# A small binder on the helical face of a hemerythrin-like protein

A lysine set among valines distinguished the binding site, where it placed a charged tip and a long aliphatic stem on a partly nonpolar helical face. The target was a hemerythrin-like domain-containing protein from Bacillales, possibly a single domain of it, and the binder was a 66-residue miniprotein. All structures and judgements of binding here were computed, and none was tested by experiment.

Target sequence: MNNQGFQSKNKAMNILENEHRYLRYLMDEWHAIVLNFEKESYSDQQEALADFRNLRKLLIGFLDPLKNHTDKEERFFFPMLGTYIGLEQGPILSIEEEHQEIDAYIGHFLHHTLGDLEDLSIKEMKVRTRDAAEAFEVLMVHFVKEESVLFPMVDRVMKTVDVDQLTEELNTLIT

Starting binder: MISRSDLFELLLELIKAVLQAMGSSAPRDFLYNPDDDPSEPSPDFLFFELLNRLVKKARRLRRAIE

Here is the predicted structure of the unmutated complex.
Amino acid sequence: MNNQGFQSKNKAMNILENEHRYLRYLMDEWHAIVLNFEKESYSDQQEALADFRNLRKLLIGFLDPLKNHTDKEERFFFPMLGTYIGLEQGPILSIEEEHQEIDAYIGHFLHHTLGDLEDLSIKEMKVRTRDAAEAFEVLMVHFVKEESVLFPMVDRVMKTVDVDQLTEELNTLIT
Amino acid sequence: MISRSDLFELLLELIKAVLQAMGSSAPRDFLYNPDDDPSEPSPDFLFFELLNRLVKKARRLRRAIE
Repeated sequence: MNNQGFQSKNKAMNILENEHRYLRYLMDEWHAIVLNFEKESYSDQQEALADFRNLRKLLIGFLDPLKNHTDKEERFFFPMLGTYIGLEQGPILSIEEEHQEIDAYIGHFLHHTLGDLEDLSIKEMKVRTRDAAEAFEVLMVHFVKEESVLFPMVDRVMKTVDVDQLTEELNTLIT
Repeated sequence: MISRSDLFELLLELIKAVLQAMGSSAPRDFLYNPDDDPSEPSPDFLFFELLNRLVKKARRLRRAIE
């Protein structure tokens, strides 16, 4: 939806929110293909195969932006916020564990789409898209929880010096 | 029939509504307060964990139907 009006006074959270917006854009592209399979929109196997190959290509291209974002959260954001609100008794642990779940679904899809895709029926392609559907669903809920729960906490609890440090760390390129 | 994406959209709207209600009512109550019992999380955190459990259960049930 429209994030153009979001204005956090916290520059660190603006960086993460902008990354969420970009990731949602990428997700919309590959998720549109998942929805076509779910709705059984294909009657031609070659048309389905072309979109299925593009789904795979888009998910491979999604890996680096996703990893760059989740690495920033795990290496910098979650540990910093955790010094204020705790890691094991607060929301951070469950949100961080979702990174593993998302990676597992995408990895499983990419693993089960190695080899000759030309031999897959439309039904077999649809079954495999369920991994991408799960990844999408976990990630959408994940973004909502972060934006509604964690990001507002930063403004309420974190000292300015720590927010400034986090801002510099989040601007660092991660490979 | 109710599709996978239809069920997810309903679930997502429920999650947003719950989180909005938490944020508008008592956002500061979500914080862990070390002056309280340190082994006892805030009421808002307990509610957040119940929401997470409900989301996981809803996804399991949806997969069993499909």

In the starting model, the binder's first helix laid F8, L12, I15, K16 and L19 along the target surface from F136 to S148. Its second helix brought F45 and F48 to the area around target P91, and R59, R62 and R63 to target glutamates. Each design introduced substitutions into the binder and was compared with the running best.

## The two binder helices

R4K/S5N/F8Y gave a predicted loss. Binder R4 had formed salt bridges with target E134 and E137, S5 had hydrogen-bonded to target E38, and F8 had rested on target F136, E137, M140 and V141. The variant could not be placed reliably. A hydroxyl beside nonpolar residues may have been costly, but so may the altered polar groups at positions 4 and 5.

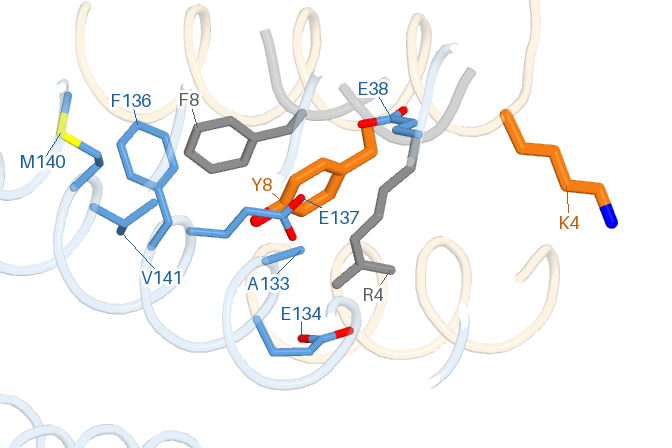
F8Y and R4K near target E38, E134, E137, M140 and V141, with the variant laid onto the earlier pose; old side chains are gray, new ones orange and target residues blue. Each close-up shows one of several predicted models, with close polar atoms joined by dashes; the text goes by what most predictions agree on, which may be fewer bonds.

L51I left the modelled interaction essentially unchanged. The isoleucine lay against target K145, where the leucine had made no steady contact, and binder V55 met target V141. These additions brought no evident advantage, and leucine was retained.

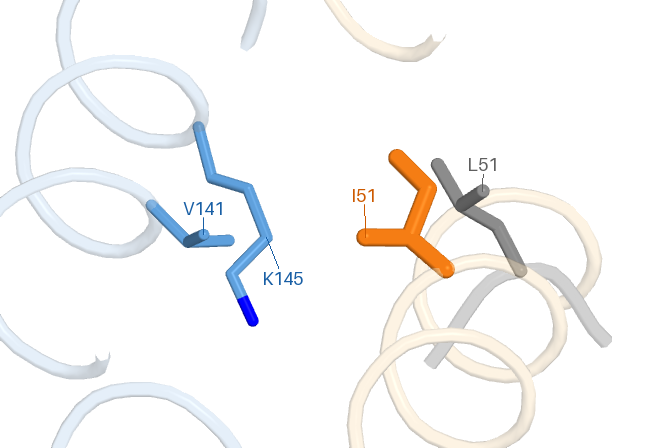
L51I with target V141 and K145.

With A58F, the modelled interaction grew stronger, and this design became the running best. Neither side chain held a steady contact with the target, and binder F8 lost its contact with target F136. The interface therefore did not explain the gain, although the ring may have helped support the binder's own fold.

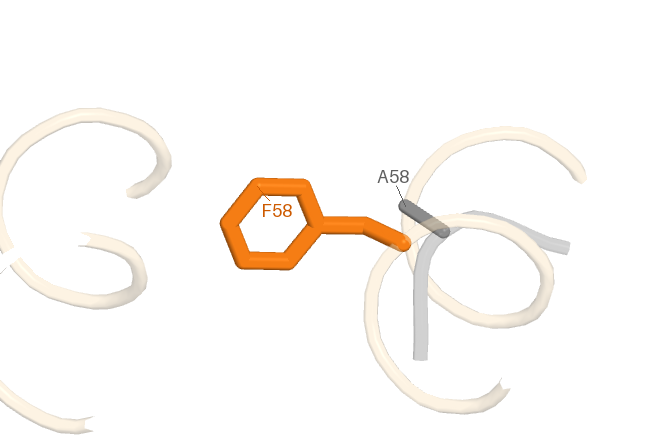
A58F, with no target residue near enough to be drawn.

F8H/L51M weakened the modelled interaction. In the running best, F8 lay on target E137, M140 and V141, and L51 now met target K145. No dependable pose emerged for the variant. Histidine is smaller and more polar than phenylalanine and plausibly suited that patch less well, though the methionine could also have contributed.

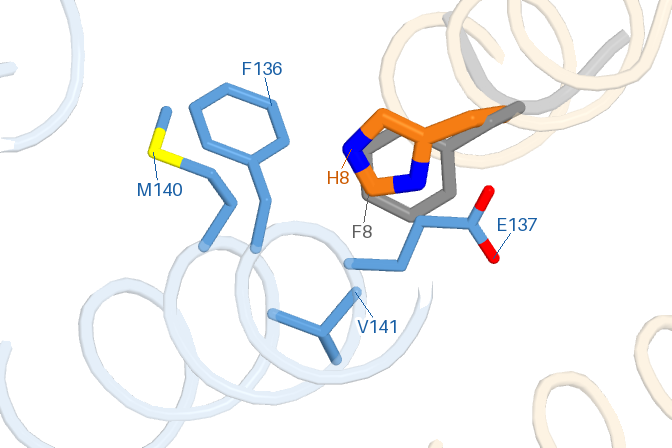
F8H beside target F136, E137, M140 and V141.

P41V/D44Y produced a predicted gain and was carried forward. Binder D44 had made no steady contact, whereas the tyrosine reached target V149, and binder Y32 came to rest on target I85. An aromatic ring probably suited the valine better than a carboxylate did. Position 41 stayed clear of the target, but removing its proline may have helped the second helix.

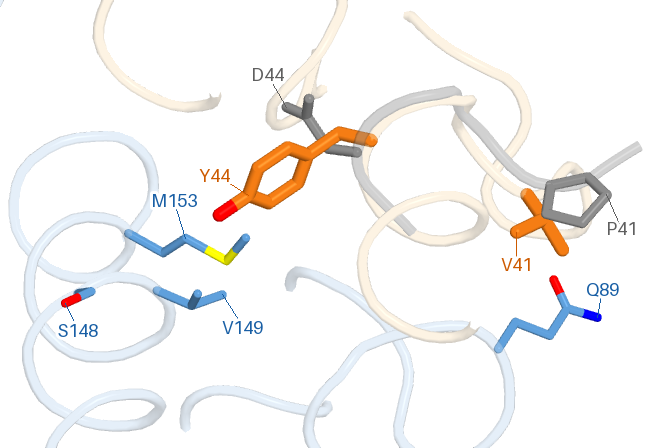
D44Y and P41V, shown with target Q89, S148, V149 and M153.

A large predicted loss followed F8R/F45H. The binder's F8 had covered target M140 and V141 beside E137, and F45 had covered target G90, P91 and M153. The variant's position on the target was uncertain. Two hydrophobic contact areas had received polar or charged side chains at once, a likely burden that the nearby glutamate apparently could not offset.

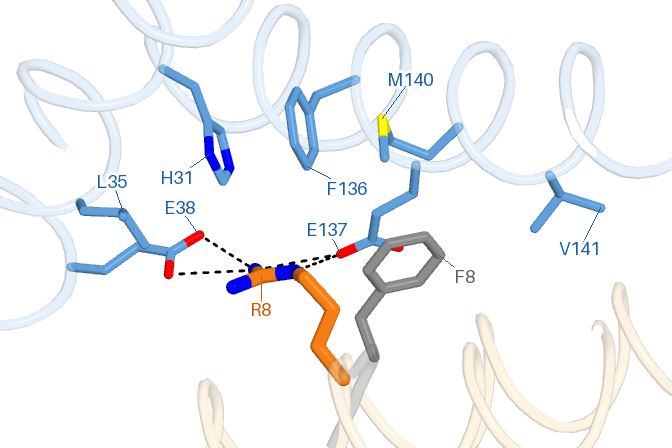
F8R with target residues including E38, F136, E137, M140 and V141.

S3T/N52I made the modelled interaction weaker. Binder S3 had only grazed target E38, while the threonine hydrogen-bonded to it and touched target K39. Isoleucine at position 52 traded the asparagine's hydrogen bonds to target S94 and K145 for nonpolar contact with V141 and K145. The binder shifted, L12 and I15 left target V141, and R4 lost its backbone hydrogen bond to E38. This suggested a need for a polar group at position 52, although that substitution was not tested alone.

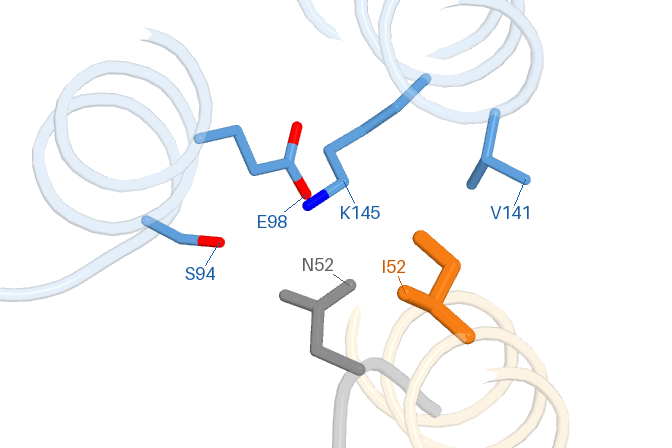
N52I among target S94, E98, V141 and K145.

## The connecting loop and the edges of the site

For K16M/A26Y/E66Q, the modelled interaction became much weaker, and no trustworthy pose was found. Binder K16 had leaned on target V144, E66 had paired with target R130, and A26 had made no steady contact. Glutamine removed the charge needed for that salt bridge, and tyrosine added bulk to the loop, but the cause of the loss remained unresolved.

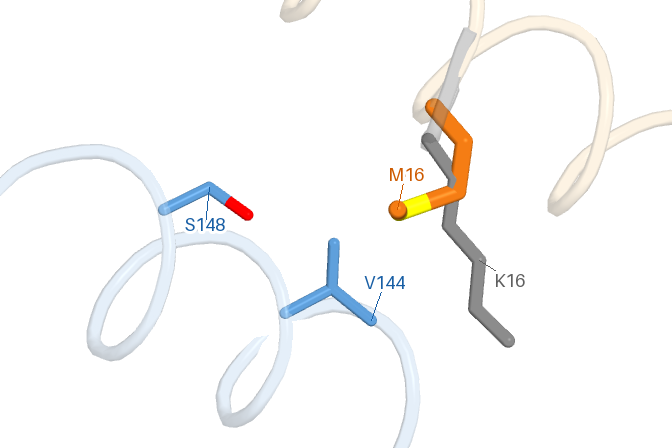
K16M near target V144 and S148.

L12A/L31F brought a large predicted loss. Binder L12 had covered target M140 and V141, and binder L31 had touched target R156. The variant's binding mode could not be established. Alanine was probably too short to replace leucine beside F8, though the larger ring in the loop may also have interfered.

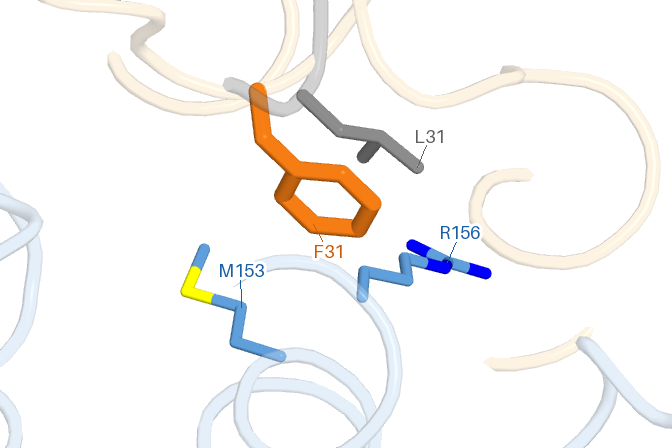
L31F alongside target M153 and R156.

Q20A/Y32V strengthened the modelled interaction and became the running best. Valine at binder position 32 kept the tyrosine's contact with target I85 and added Q89, while position 20 remained away from the target. Binder L19, P27 and F30 gained contacts with target V144, R156 and V149, respectively. The smaller side chain may have let the loop settle, or the helix-favoring alanine may have helped indirectly.

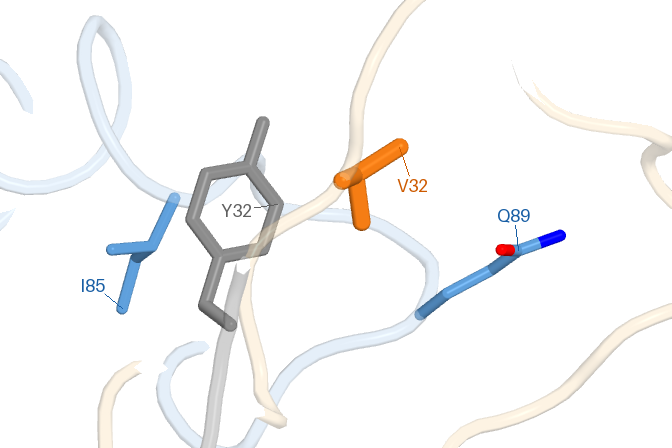
Y32V with target I85 and Q89, the old binder laid onto the new pose.

The outcome of R4F/F45R was a predicted loss. Phenylalanine at binder position 4 merely brushed target E38 and E137, giving up the salt bridges to E134 and E137 and the backbone hydrogen bond to E38. Arginine at position 45 still touched target Q89 and G90 and added a hydrogen bond to the backbone of E88, while binder I15 left target V141. Removing a positive charge from an acidic patch offered a plausible explanation, as did losing the ring at position 45.

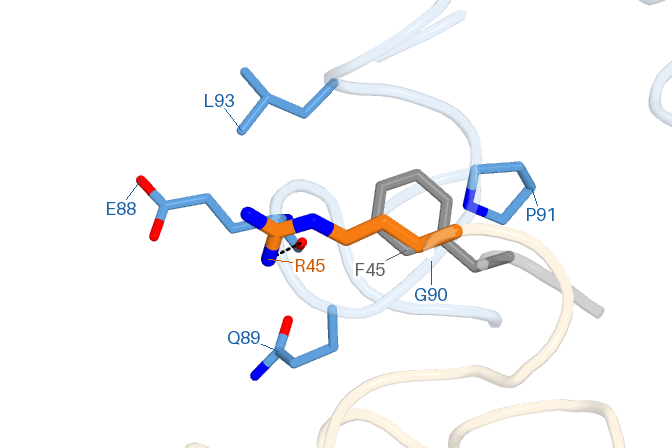
F45R near target E88, Q89, G90 and P91, the old binder laid onto the new pose.

P27A/V32A/E66M made no appreciable difference to the modelled interaction and was not kept. The alanines gave up contacts with target R156, I85 and Q89, and binder F30 withdrew from target P91, V149 and M153. Methionine at position 66 only skimmed target R130, as the glutamate had by this stage. These loop contacts thus appeared dispensable.

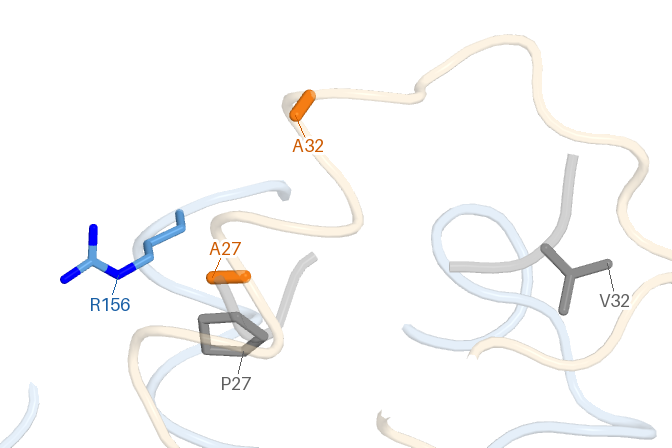
V32A and P27A with target R156, the old binder laid onto the new pose.

## The surface from V141 to R156

L19V/D35S/P43L yielded a predicted gain and replaced the running best. The shorter side chain at binder position 19 kept target S148 but released V144 and K145, and positions 35 and 43 made no steady contact before or after. The pose shifted: binder Y44 extended onto target P152 and M153 and F45 reached target I85, while L12 and K16 lost their contacts with target M140, V141 and V144. Better seating of the second helix, relieved of another proline, may have outweighed those losses.

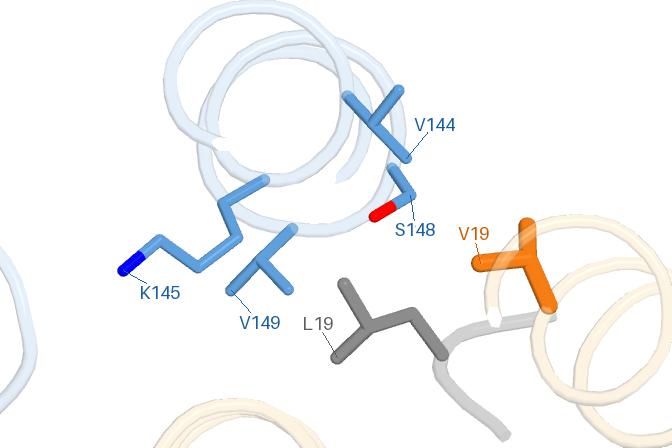
L19V beside target V144, K145, S148 and V149.

After V19H/Y44W/R62K, the modelled interaction was far weaker. Histidine stayed on target S148 and added a hydrogen bond to its backbone. Tryptophan kept the tyrosine's contacts with target V149, P152 and M153 and reached R156, and lysine paired with target E134 as well as E137. Each new side chain gained something, so the contacts did not account for the result.

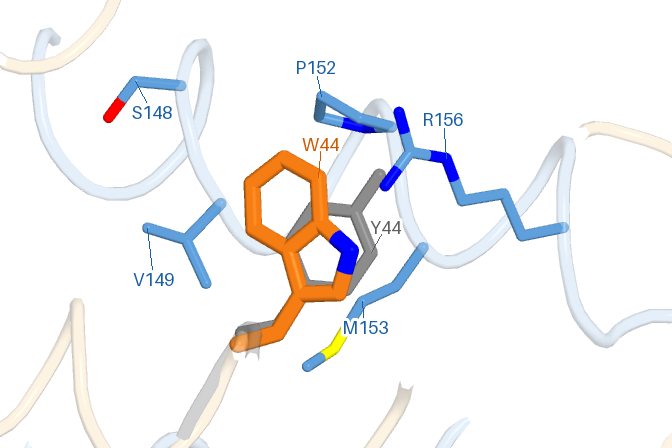
Y44W with target S148, V149, P152, M153 and R156.

I2L/I15L/L31A gave a predicted gain and was adopted. Leucine at binder position 15 rested on target V141, as isoleucine had. Position 2 stayed off the target, and A31 lightly touched target D155, where the leucine had no steady contact. Binder P34 and V41 reached target V157 and I85, respectively, while R59 lost its salt bridges to target E101 and E134. Leucine's greater helix propensity or a less crowded loop could have helped.

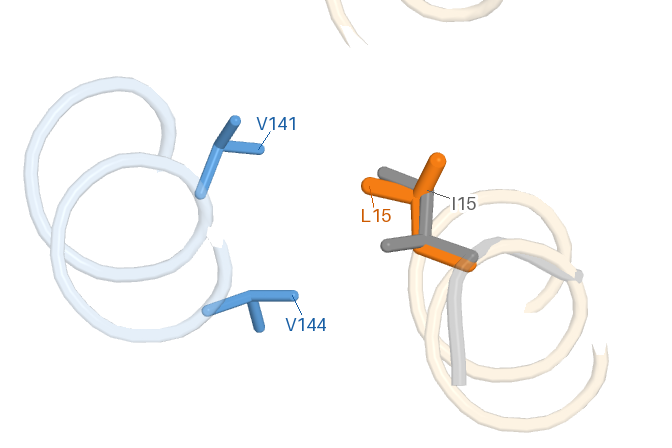
I15L next to target V141 and V144.

## The interface as a whole

That last design was the best overall, with a confidently modelled interface and a large predicted gain over the start. It carried I2L/I15L/L19V/Q20A/L31A/Y32V/D35S/P41V/P43L/D44Y/A58F.

Final binder: MLSRSDLFELLLELLKAVVAAMGSSAPRDFAVNPSDDPSEVSLYFLFFELLNRLVKKFRRLRRAIE

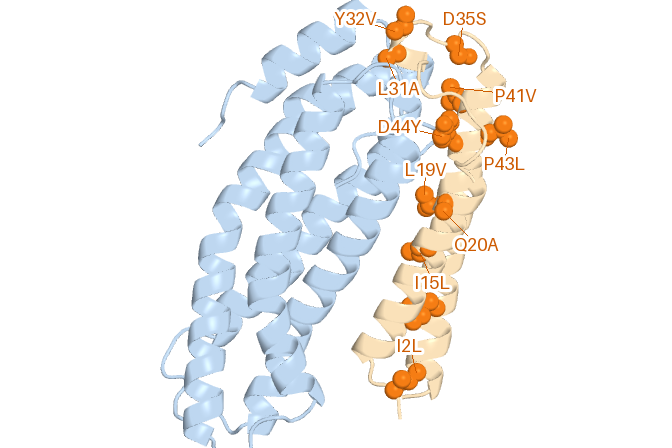
The final complex, with the target pale blue, the binder pale orange and side chains that differ from the start shown as orange spheres.

The predictions favored a binder that covered two nonpolar areas. Over target M140 and V141, they favored phenylalanine at binder position 8 and leucines at 12 and 15. Across target I85, P91, V149, P152 and M153, they favored the aromatic group of Y44, F45 and F48, although F48 was never varied. Polar contacts complemented this packing: binder N52 hydrogen-bonded to target K145, S3 and S5 engaged target E38, and R4 and R62 paired with target E134 and E137. Away from the main contacts, phenylalanine at position 58 helped on its own, and replacing the prolines at 41 and 43 accompanied predicted gains.

The predictions argued against more polar side chains at binder positions 8 and 45, alanine at 12, loss of arginine at 4 and a nonpolar residue at 52. Each warning rested on combined substitutions and so remained an inference. They also gave no support to adding bulk merely to make more contacts: small residues at positions 19, 31 and 32 belonged to the best design, whereas the variant with H19 and W44 touched more of the target and was predicted to bind far more weakly.